User: How does a nanobody grip a helical surface that mixes exposed leucines and aromatic rings with charged side chains and a loop of bare backbone? The target is a sigma factor from Micromonospora, possibly just one domain of it.

Target: MDEDERARLAEFVGSRTPALMRVAYLLTGDRNAAEDLFQSALARTIPKWETIRHADPEGYLRVVMYREQISWWRRLHGGSATDAAPR

Starting nanobody: QVQLQESGGGLVQAGGSLRLSCAVSGSALSNSAMDWYRQAPGKQRELVASLSIVGRANYADSVKGRFTITRDNAKNTVYLQMNSLKPEDTAVYYCHAAVIYLSRGGRLEDYWGQGTQVTVSS

Structure prediction before any mutation:
Amino acid sequence: MDEDERARLAEFVGSRTPALMRVAYLLTGDRNAAEDLFQSALARTIPKWETIRHADPEGYLRVVMYREQISWWRRLHGGSATDAAPR
Amino acid sequence: QVQLQESGGGLVQAGGSLRLSCAVSGSALSNSAMDWYRQAPGKQRELVASLSIVGRANYADSVKGRFTITRDNAKNTVYLQMNSLKPEDTAVYYCHAAVIYLSRGGRLEDYWGQGTQVTVSS
């Protein structure tokens, strides 16, 4: 990733973190877990940044966070008030 | 079209119990974070209980140990069990849903019910 792309990523993260952290918290129900989920999703985004920045990077991150936290767990059973997320 | 309908409010003596229900239509509960808010006259609306999409519950300090939020995915309904009610719990209680739409790029949409009155008499 060249310097220009790194600067664009940093600008995106700086401006969209509040909205993305809200999504992470709605998924996890815990501030620390939400921070971990968001950071994990960002790490998966970095190698694809040059491709996704021309489309919808915020949408990509929302979907990554949802799939990482929710899709696997919900396919296994209809969740209840159990803490299954940390796996 | 997502719609939320609260029920179960009413008049109850201090120390009593009520169970509020929030029936959700137009979306599955499995895609939603669900909350209960309340608003007493002249006060700001406050979060009472929340249930994350994975089912982790959180409560306002004023209701911890007395209130329990649960959901029944088969009935597409969220509940707020309220025990040991106090006059300070008197308010309109609102159900709120935050729904994530994967087909819309993970867009988050907020929906509110119309509210149900809870009145706790001494």
């Amino acid at each position: 990733m060249d310097e220009d792309e790194r600067a664009r990523l940093a600008e995106f993260v700086g401006s969209r973190t509040p909205a993305l952290m809200r999504v992470a918290y709605l998924l996890t129900g815990d501030r620390n877990a939400a921070e971990d989920l968001f950071q994990s999703a960002l790490a998966r985004t970095i190698p694809k940044w040059e491709t996704i920045r021309h489309a919808d990077p915020e949408g990509y991150l929302r979907v990554v966070m949802y799939r990482e936290q929710i899709s696997w767990w919900r396919r296994l059973h209809g969740g209840s008030a159990t803490d299954a997320a940390p796996r | 079209q997502v719609q939320l309908q609260e029920s179960g409010g009413g008049l109850v003596q201090a120390g009593g119990s009520l169970r509020l229900s929030c029936a959700v239509s137009g979306s599955a509960l499995s895609n939603s974070a669900m909350d209960w808010y309340r608003q007493a006259p002249g006060k700001q609306r406050e979060l009472v209980a929340s249930l994350s999409i994975v089912g982790r519950a959180n409560y306002a300090d004023s209701v911890k140990g007395r209130f329990t939020i649960t959901r029944d995915n088969a009935k597409n309904t969220v509940y707020l069990q309220m025990n040991s009610l106090k006059p300070e719990d008197t308010a309109v209680y609102y159900c709120h849903a935050a729904v994530i739409y994967l087909s819309r790029g993970g867009r988050l949409e907020d929906y509110w019910g119309q509210g149900t009155q809870v009145t706790v008499s001494s």

Expert: It has to cover the greasy parts while finding partners for the polar groups it buries. In the starting model, CDR2 hydrogen-bonds to the backbone of target Leu26, Leu27 and Gly29, while CDR3 reaches target Arg22, Arg62, Val63 and Tyr66. Numbering runs sequentially along each chain, without an antibody scheme. Every structure and change in binding here is computed, and none is measured.

User: What does the candidate R56K/G106K do?

Expert: Predicted binding is much weaker. Binder Arg56 had a salt bridge to target Asp30, and binder Gly106 a backbone hydrogen bond to target Arg62. Lysine keeps the charge at 56 but could put a repelling one near Arg62. With no reliable pose, that remains a guess.

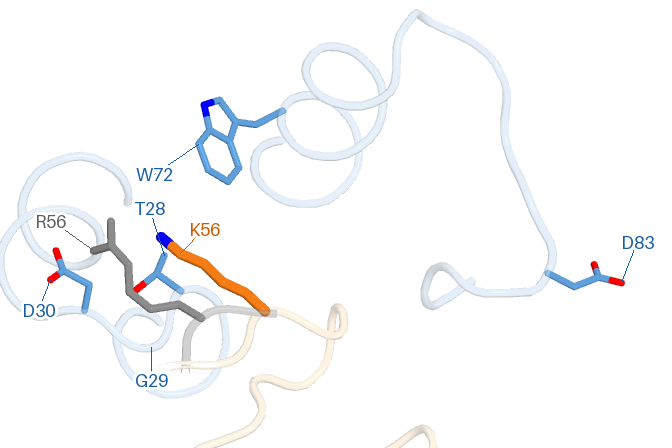
R56K near target Gly29 and Asp30, with the old side chain gray, the new one orange and target residues blue. Throughout, dashed lines are the polar contacts of just the one model drawn; the text counts only contacts that most of the models share.

User: And S52G/N58R?

Expert: This also gives much weaker predicted binding, with no dependable placement. Binder Ser52 sat lightly against the target's Tyr25 to Gly29 stretch, and binder Asn58 hydrogen-bonded to the Gly29 backbone. A long arginine may be unable to reproduce that short link.

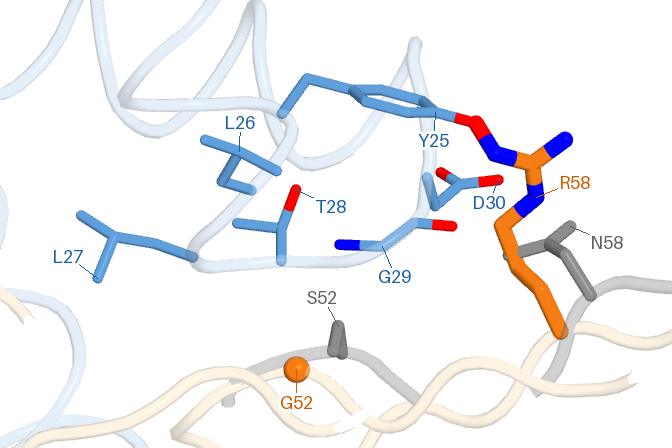
N58R and S52G beside target Tyr25 through Asp30.

User: What about S30K/S103G?

Expert: Binding is predicted to be far weaker, and the pose is uncertain. Binder Ser30 only grazed target Arg74, and binder Ser103 had no steady partner. Charge repulsion or a floppier CDR3 is conceivable, but the contacts do not explain the loss.

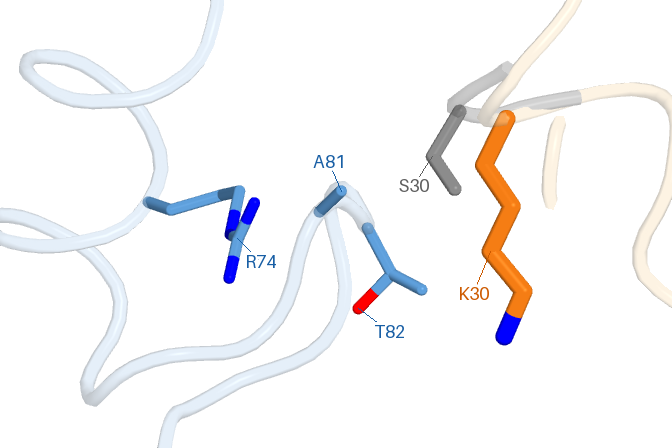
S30K near target Arg74.

User: How does S52N/V54I/N58D fare?

Expert: Predicted binding is weaker, again without a trustworthy pose. Binder Val54 lay against target Thr28, Gln69, Ile70 and Trp73. Both it and Ser52 grow, while aspartate at 58 loses the amide's hydrogen-bond donor and adds charge near target Asp30. Their effects cannot be separated.

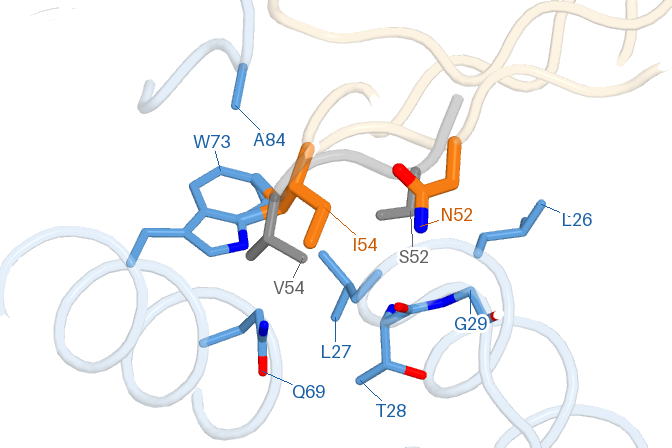
V54I and S52N with target Leu27, Thr28, Gln69 and Trp73.

User: And N31D/S52T/N58Y?

Expert: The prediction is weaker binding. The mutations alter binder Asn31, which hydrogen-bonded to target Tyr66, and add bulk at 52 and 58 beside the target loop. Crowding is plausible, though no settled pose supports it.

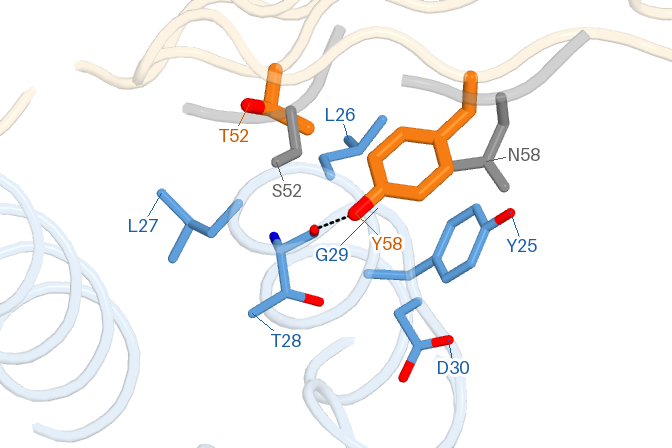
S52T and N58Y beside target Tyr25 through Asp30.

User: What happens with I53V/V54I?

Expert: Predicted binding is stronger, making this the best design so far. Binder residues 53 and 54 keep their backbone hydrogen bonds to target Leu26 and Leu27. Val53 packs on Leu27, and Ile54 on target Gln69 and Trp73. Other packing recedes, and binder Gly105 loses its bond to target Arg62, so the contacts do not explain the gain. Shifting a methyl group may simply improve the fit.

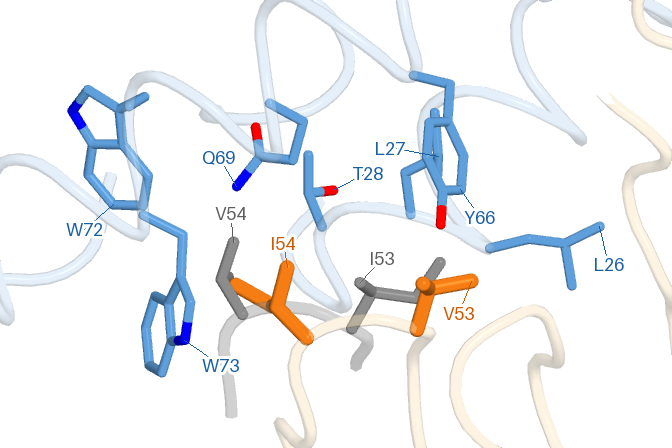
V54I and I53V with target Leu26, Leu27, Gln69 and Trp73.

User: Building on that, what about A33I/R107I?

Expert: Much weaker binding is predicted, with no credible pose. Binder Ala33 rested on target Leu26, whereas binder Arg107 hardly reached target Arg62. Isoleucine may be too large for the space alanine fills.

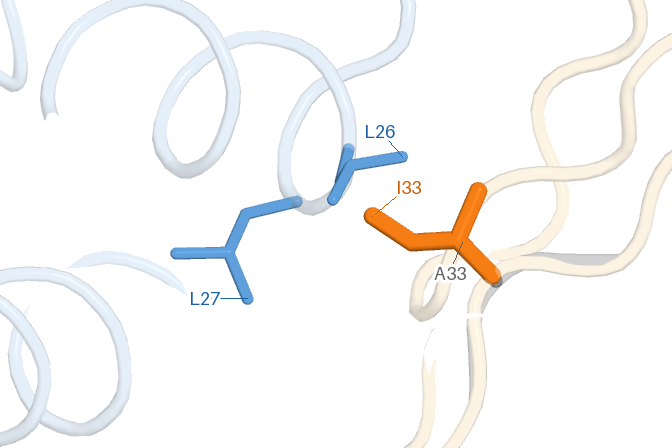
A33I laid onto the earlier design's pose, beside target Leu26 and Leu27.

User: And S52F/N58S/L108G?

Expert: Predicted binding is far weaker. Binder Ser52 lay against target Thr28, Asn58 hydrogen-bonded to target Tyr25 and Gly29, and Leu108 covered target Leu26. The new pose is unresolved, but phenylalanine could crowd the loop, serine fall short and glycine leave the leucine uncovered.

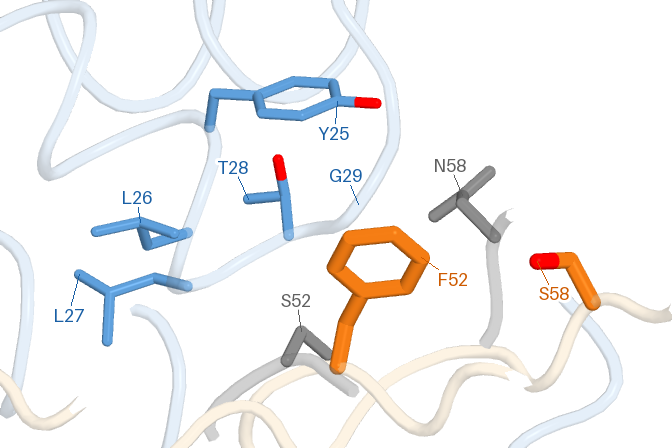
S52F and N58S beside target Tyr25 through Gly29.

User: What does S52M/R56L/H96K do?

Expert: It makes predicted binding much weaker and leaves the placement unclear. Methionine may overfill the spot by target Thr28, leucine cannot complement target Asp30 as binder Arg56 could, and lysine brings positive charge to a position bordering target Arg22.

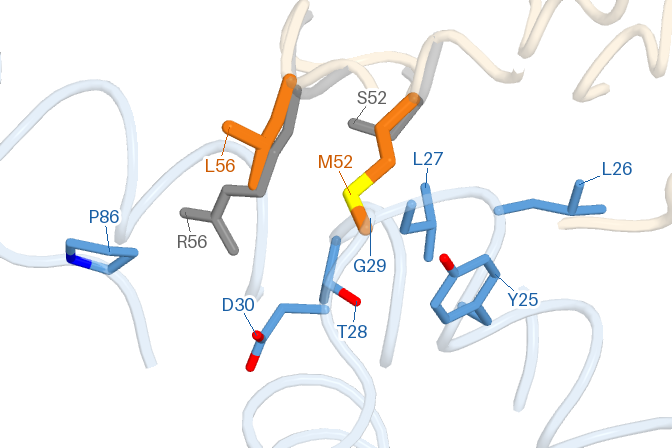
S52M and R56L laid onto the earlier design's pose, near target Thr28, Gly29 and Asp30.

User: How about H96F/I100F/G106L?

Expert: Predicted binding is weaker. Binder Phe100 adds target Val23 and Leu26 to the isoleucine's partners, Leu106 gains packing on target Arg62, Val63 and Tyr66, and Phe96 stays peripheral. However, binder Ser52, Ile54 and Leu102 lose packing on target Thr28, Gln69 and Val63, respectively. The added bulk may displace its neighbors.

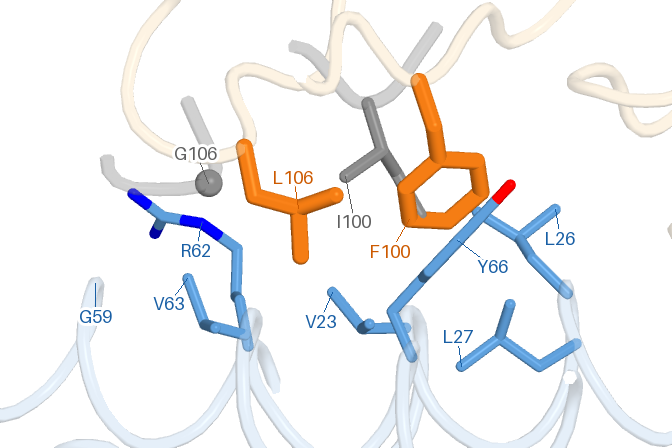
I100F and G106L with target Val23, Leu26, Leu27, Arg62, Val63 and Tyr66.

User: And L102P/R107E/L108V?

Expert: Binding is predicted to be stronger, and all three mutations carry forward. Binder Pro102 keeps target Tyr66 but releases Val63, Val108 still covers target Leu26, and Gly105 regains its backbone bond to target Arg62. Proline may stiffen CDR3, and Glu107 may suit the nearby Arg62 electrostatically despite scarcely touching it.

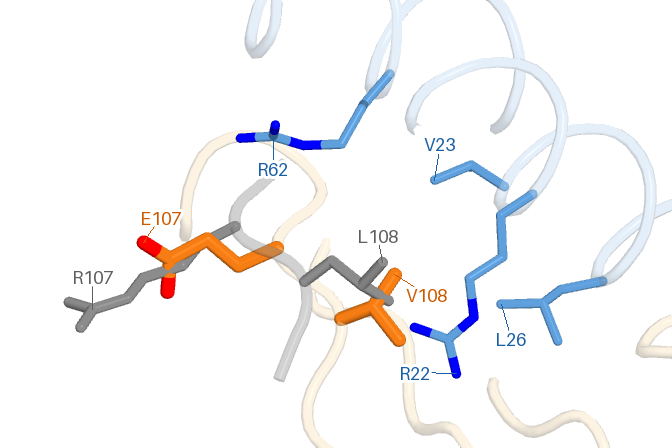
L108V and R107E near target Arg22, Leu26 and Arg62.

User: What about A28V/S30P/G105R?

Expert: Stronger predicted binding makes this the best design so far. Binder Arg105 keeps the backbone bond to target Arg62, adds a salt bridge to target Asp56 and lies over Gly59. Binder Val28 has no steady contact, Pro30 brushes target Arg74, and Ile100 leaves target Tyr66. The arginine is the most visible gain, but it is not tested alone.

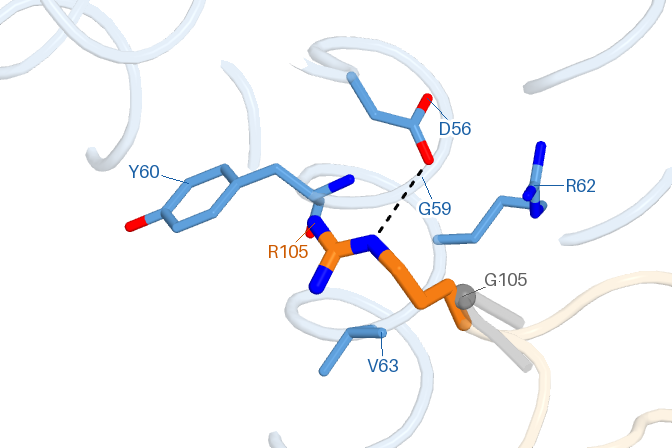
G105R with target Asp56, Gly59 and Arg62.

User: How does I54V/R56Y/G106I compare?

Expert: Predicted binding is much weaker. Binder Val54 loses target Gln69, and Tyr56 trades target Asp30 for Thr28. Ile106 packs on target Arg62, Val63 and Tyr66 but lacks glycine's backbone bond to Arg62. The new packing apparently cannot offset losing these polar partners.

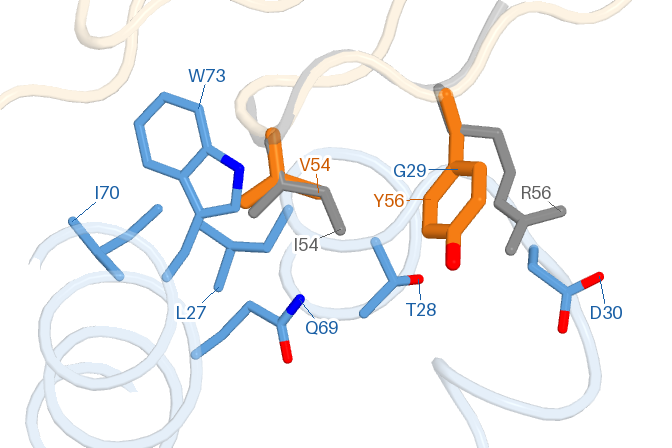
I54V and R56Y with target Thr28, Asp30, Gln69 and Trp73.

User: And N58M/R105S/G106Y?

Expert: Here too, predicted binding is far weaker. Binder Met58 loses the hydrogen bonds to target Tyr25 and Gly29, and Ser105 gives up the bridge to target Asp56. Tyr106 keeps its backbone bond and adds packing, but binder Pro102 leaves target Tyr66 and Ser52 leaves target Thr28, suggesting disturbance in both loops.

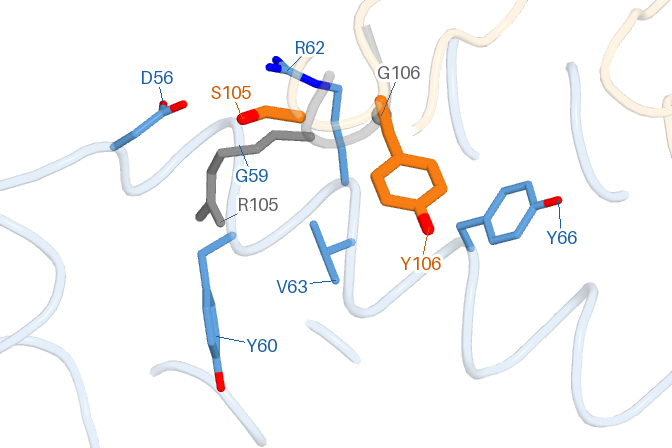
R105S and G106Y with target Asp56, Arg62, Val63 and Tyr66.

User: What does E107D/D110N do?

Expert: It yields weaker predicted binding. Binder Asp107 gains a salt bridge to target Arg62, while neutral Asn110 loses the one to target Arg22. The Arg22 pairing seems the more valuable, although the mutations come together.

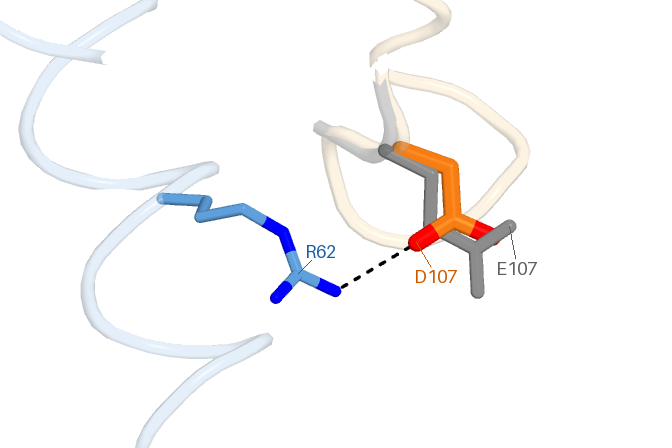
E107D beside target Arg62.

User: And I54T/R105H?

Expert: Predicted binding is about the same, so neither mutation is kept. Binder Thr54 gives up packing on target Thr28 and Trp73 for hydrogen bonds to Gln69 and the Leu27 backbone. Binder His105 retains only the backbone bond to target Arg62. Gains and losses may cancel, or the lost bridge to target Asp56 may matter little.

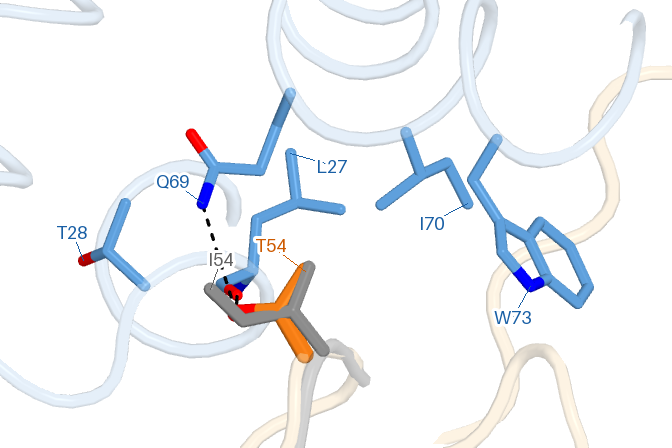
I54T with target Leu27, Thr28, Gln69 and Trp73.

User: What about N31W/V53F/R56T?

Expert: The candidate's predicted binding is much weaker. Binder Trp31 loses asparagine's hydrogen bonds to target Tyr66 and Arg74, Phe53 extends to Tyr66, and Thr56 swaps contact with target Asp30 for a bond to the Thr28 backbone. Binder Ile54 loses its backbone pairing with target Leu27, so the larger rings may be levering CDR2 away.

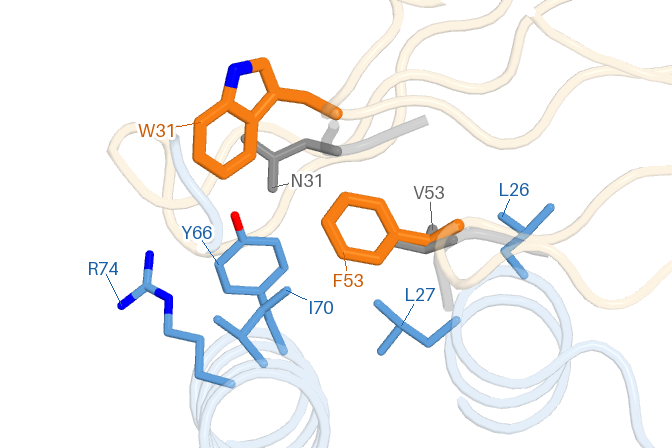
N31W and V53F with target Leu27, Tyr66, Ile70 and Arg74.

User: And N58H/R105Y/G106N?

Expert: Far weaker binding is predicted, and no convincing pose emerges. The replaced binder residues linked to target Tyr25 and Gly29 at one end, and Asp56 and Arg62 at the other. The substitutes are polar but may have the wrong shapes for those links.

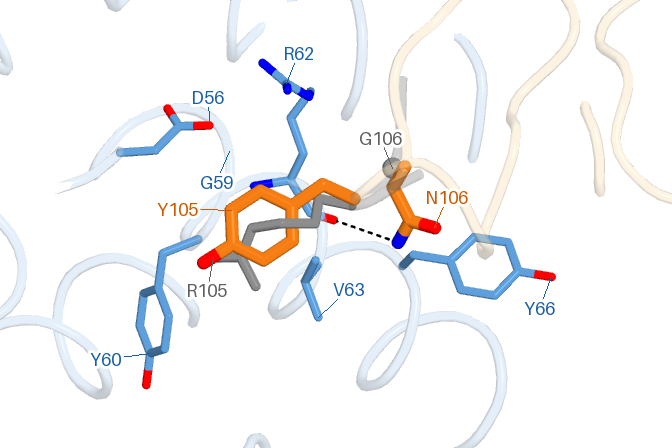
R105Y and G106N near target Asp56, Gly59, Arg62 and Tyr66.

User: Which design is best overall, and what does this target want?

Expert: The best carries A28V/S30P/I53V/V54I/L102P/G105R/R107E/L108V. Its predicted binding is much stronger than the starting design's, and its interface is confidently modelled.

Final nanobody: QVQLQESGGGLVQAGGSLRLSCAVSGSVLPNSAMDWYRQAPGKQRELVASLSVIGRANYADSVKGRFTITRDNAKNTVYLQMNSLKPEDTAVYYCHAAVIYPSRRGEVEDYWGQGTQVTVSS

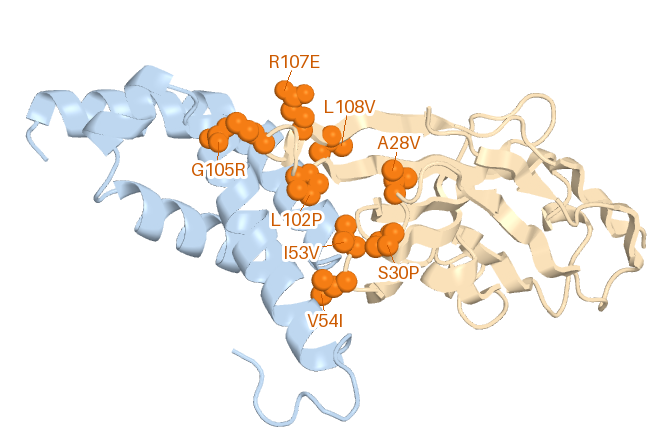
The final complex, with the target pale blue, the binder pale orange and side chains that differ from the start as orange spheres.

The predictions favor backbone pairing of binder residues 53 and 54 with target Leu26 and Leu27, with modest hydrophobic side chains at binder 33, 53, 98, 100 and 108 covering those leucines. Binder 54 suits isoleucine against target Gln69 and Trp73, or possibly threonine, and Pro102 rests on target Tyr66.

Around that core, they favor specific polar partners: binder Ser52 and Asn58 for the target's Tyr25 to Gly29 stretch, Asn31 for Tyr66 and Arg74, Arg56 beside Asp30, and Asp110 for Arg22. The backbone at binder 105 and 106 holds target Arg62, and Arg105 can also reach target Asp56, though that bridge appears dispensable.

They argue against adding bulk merely to gain packing, or removing the acid at binder 110. Every candidate replacing binder Ser52, Arg56, Asn58 or Gly106 has weaker predicted binding. Since mutations always come in groups, these preferences are inferences, but they point to keeping 52 and 106 small and preserving the polar side chains at 56 and 58.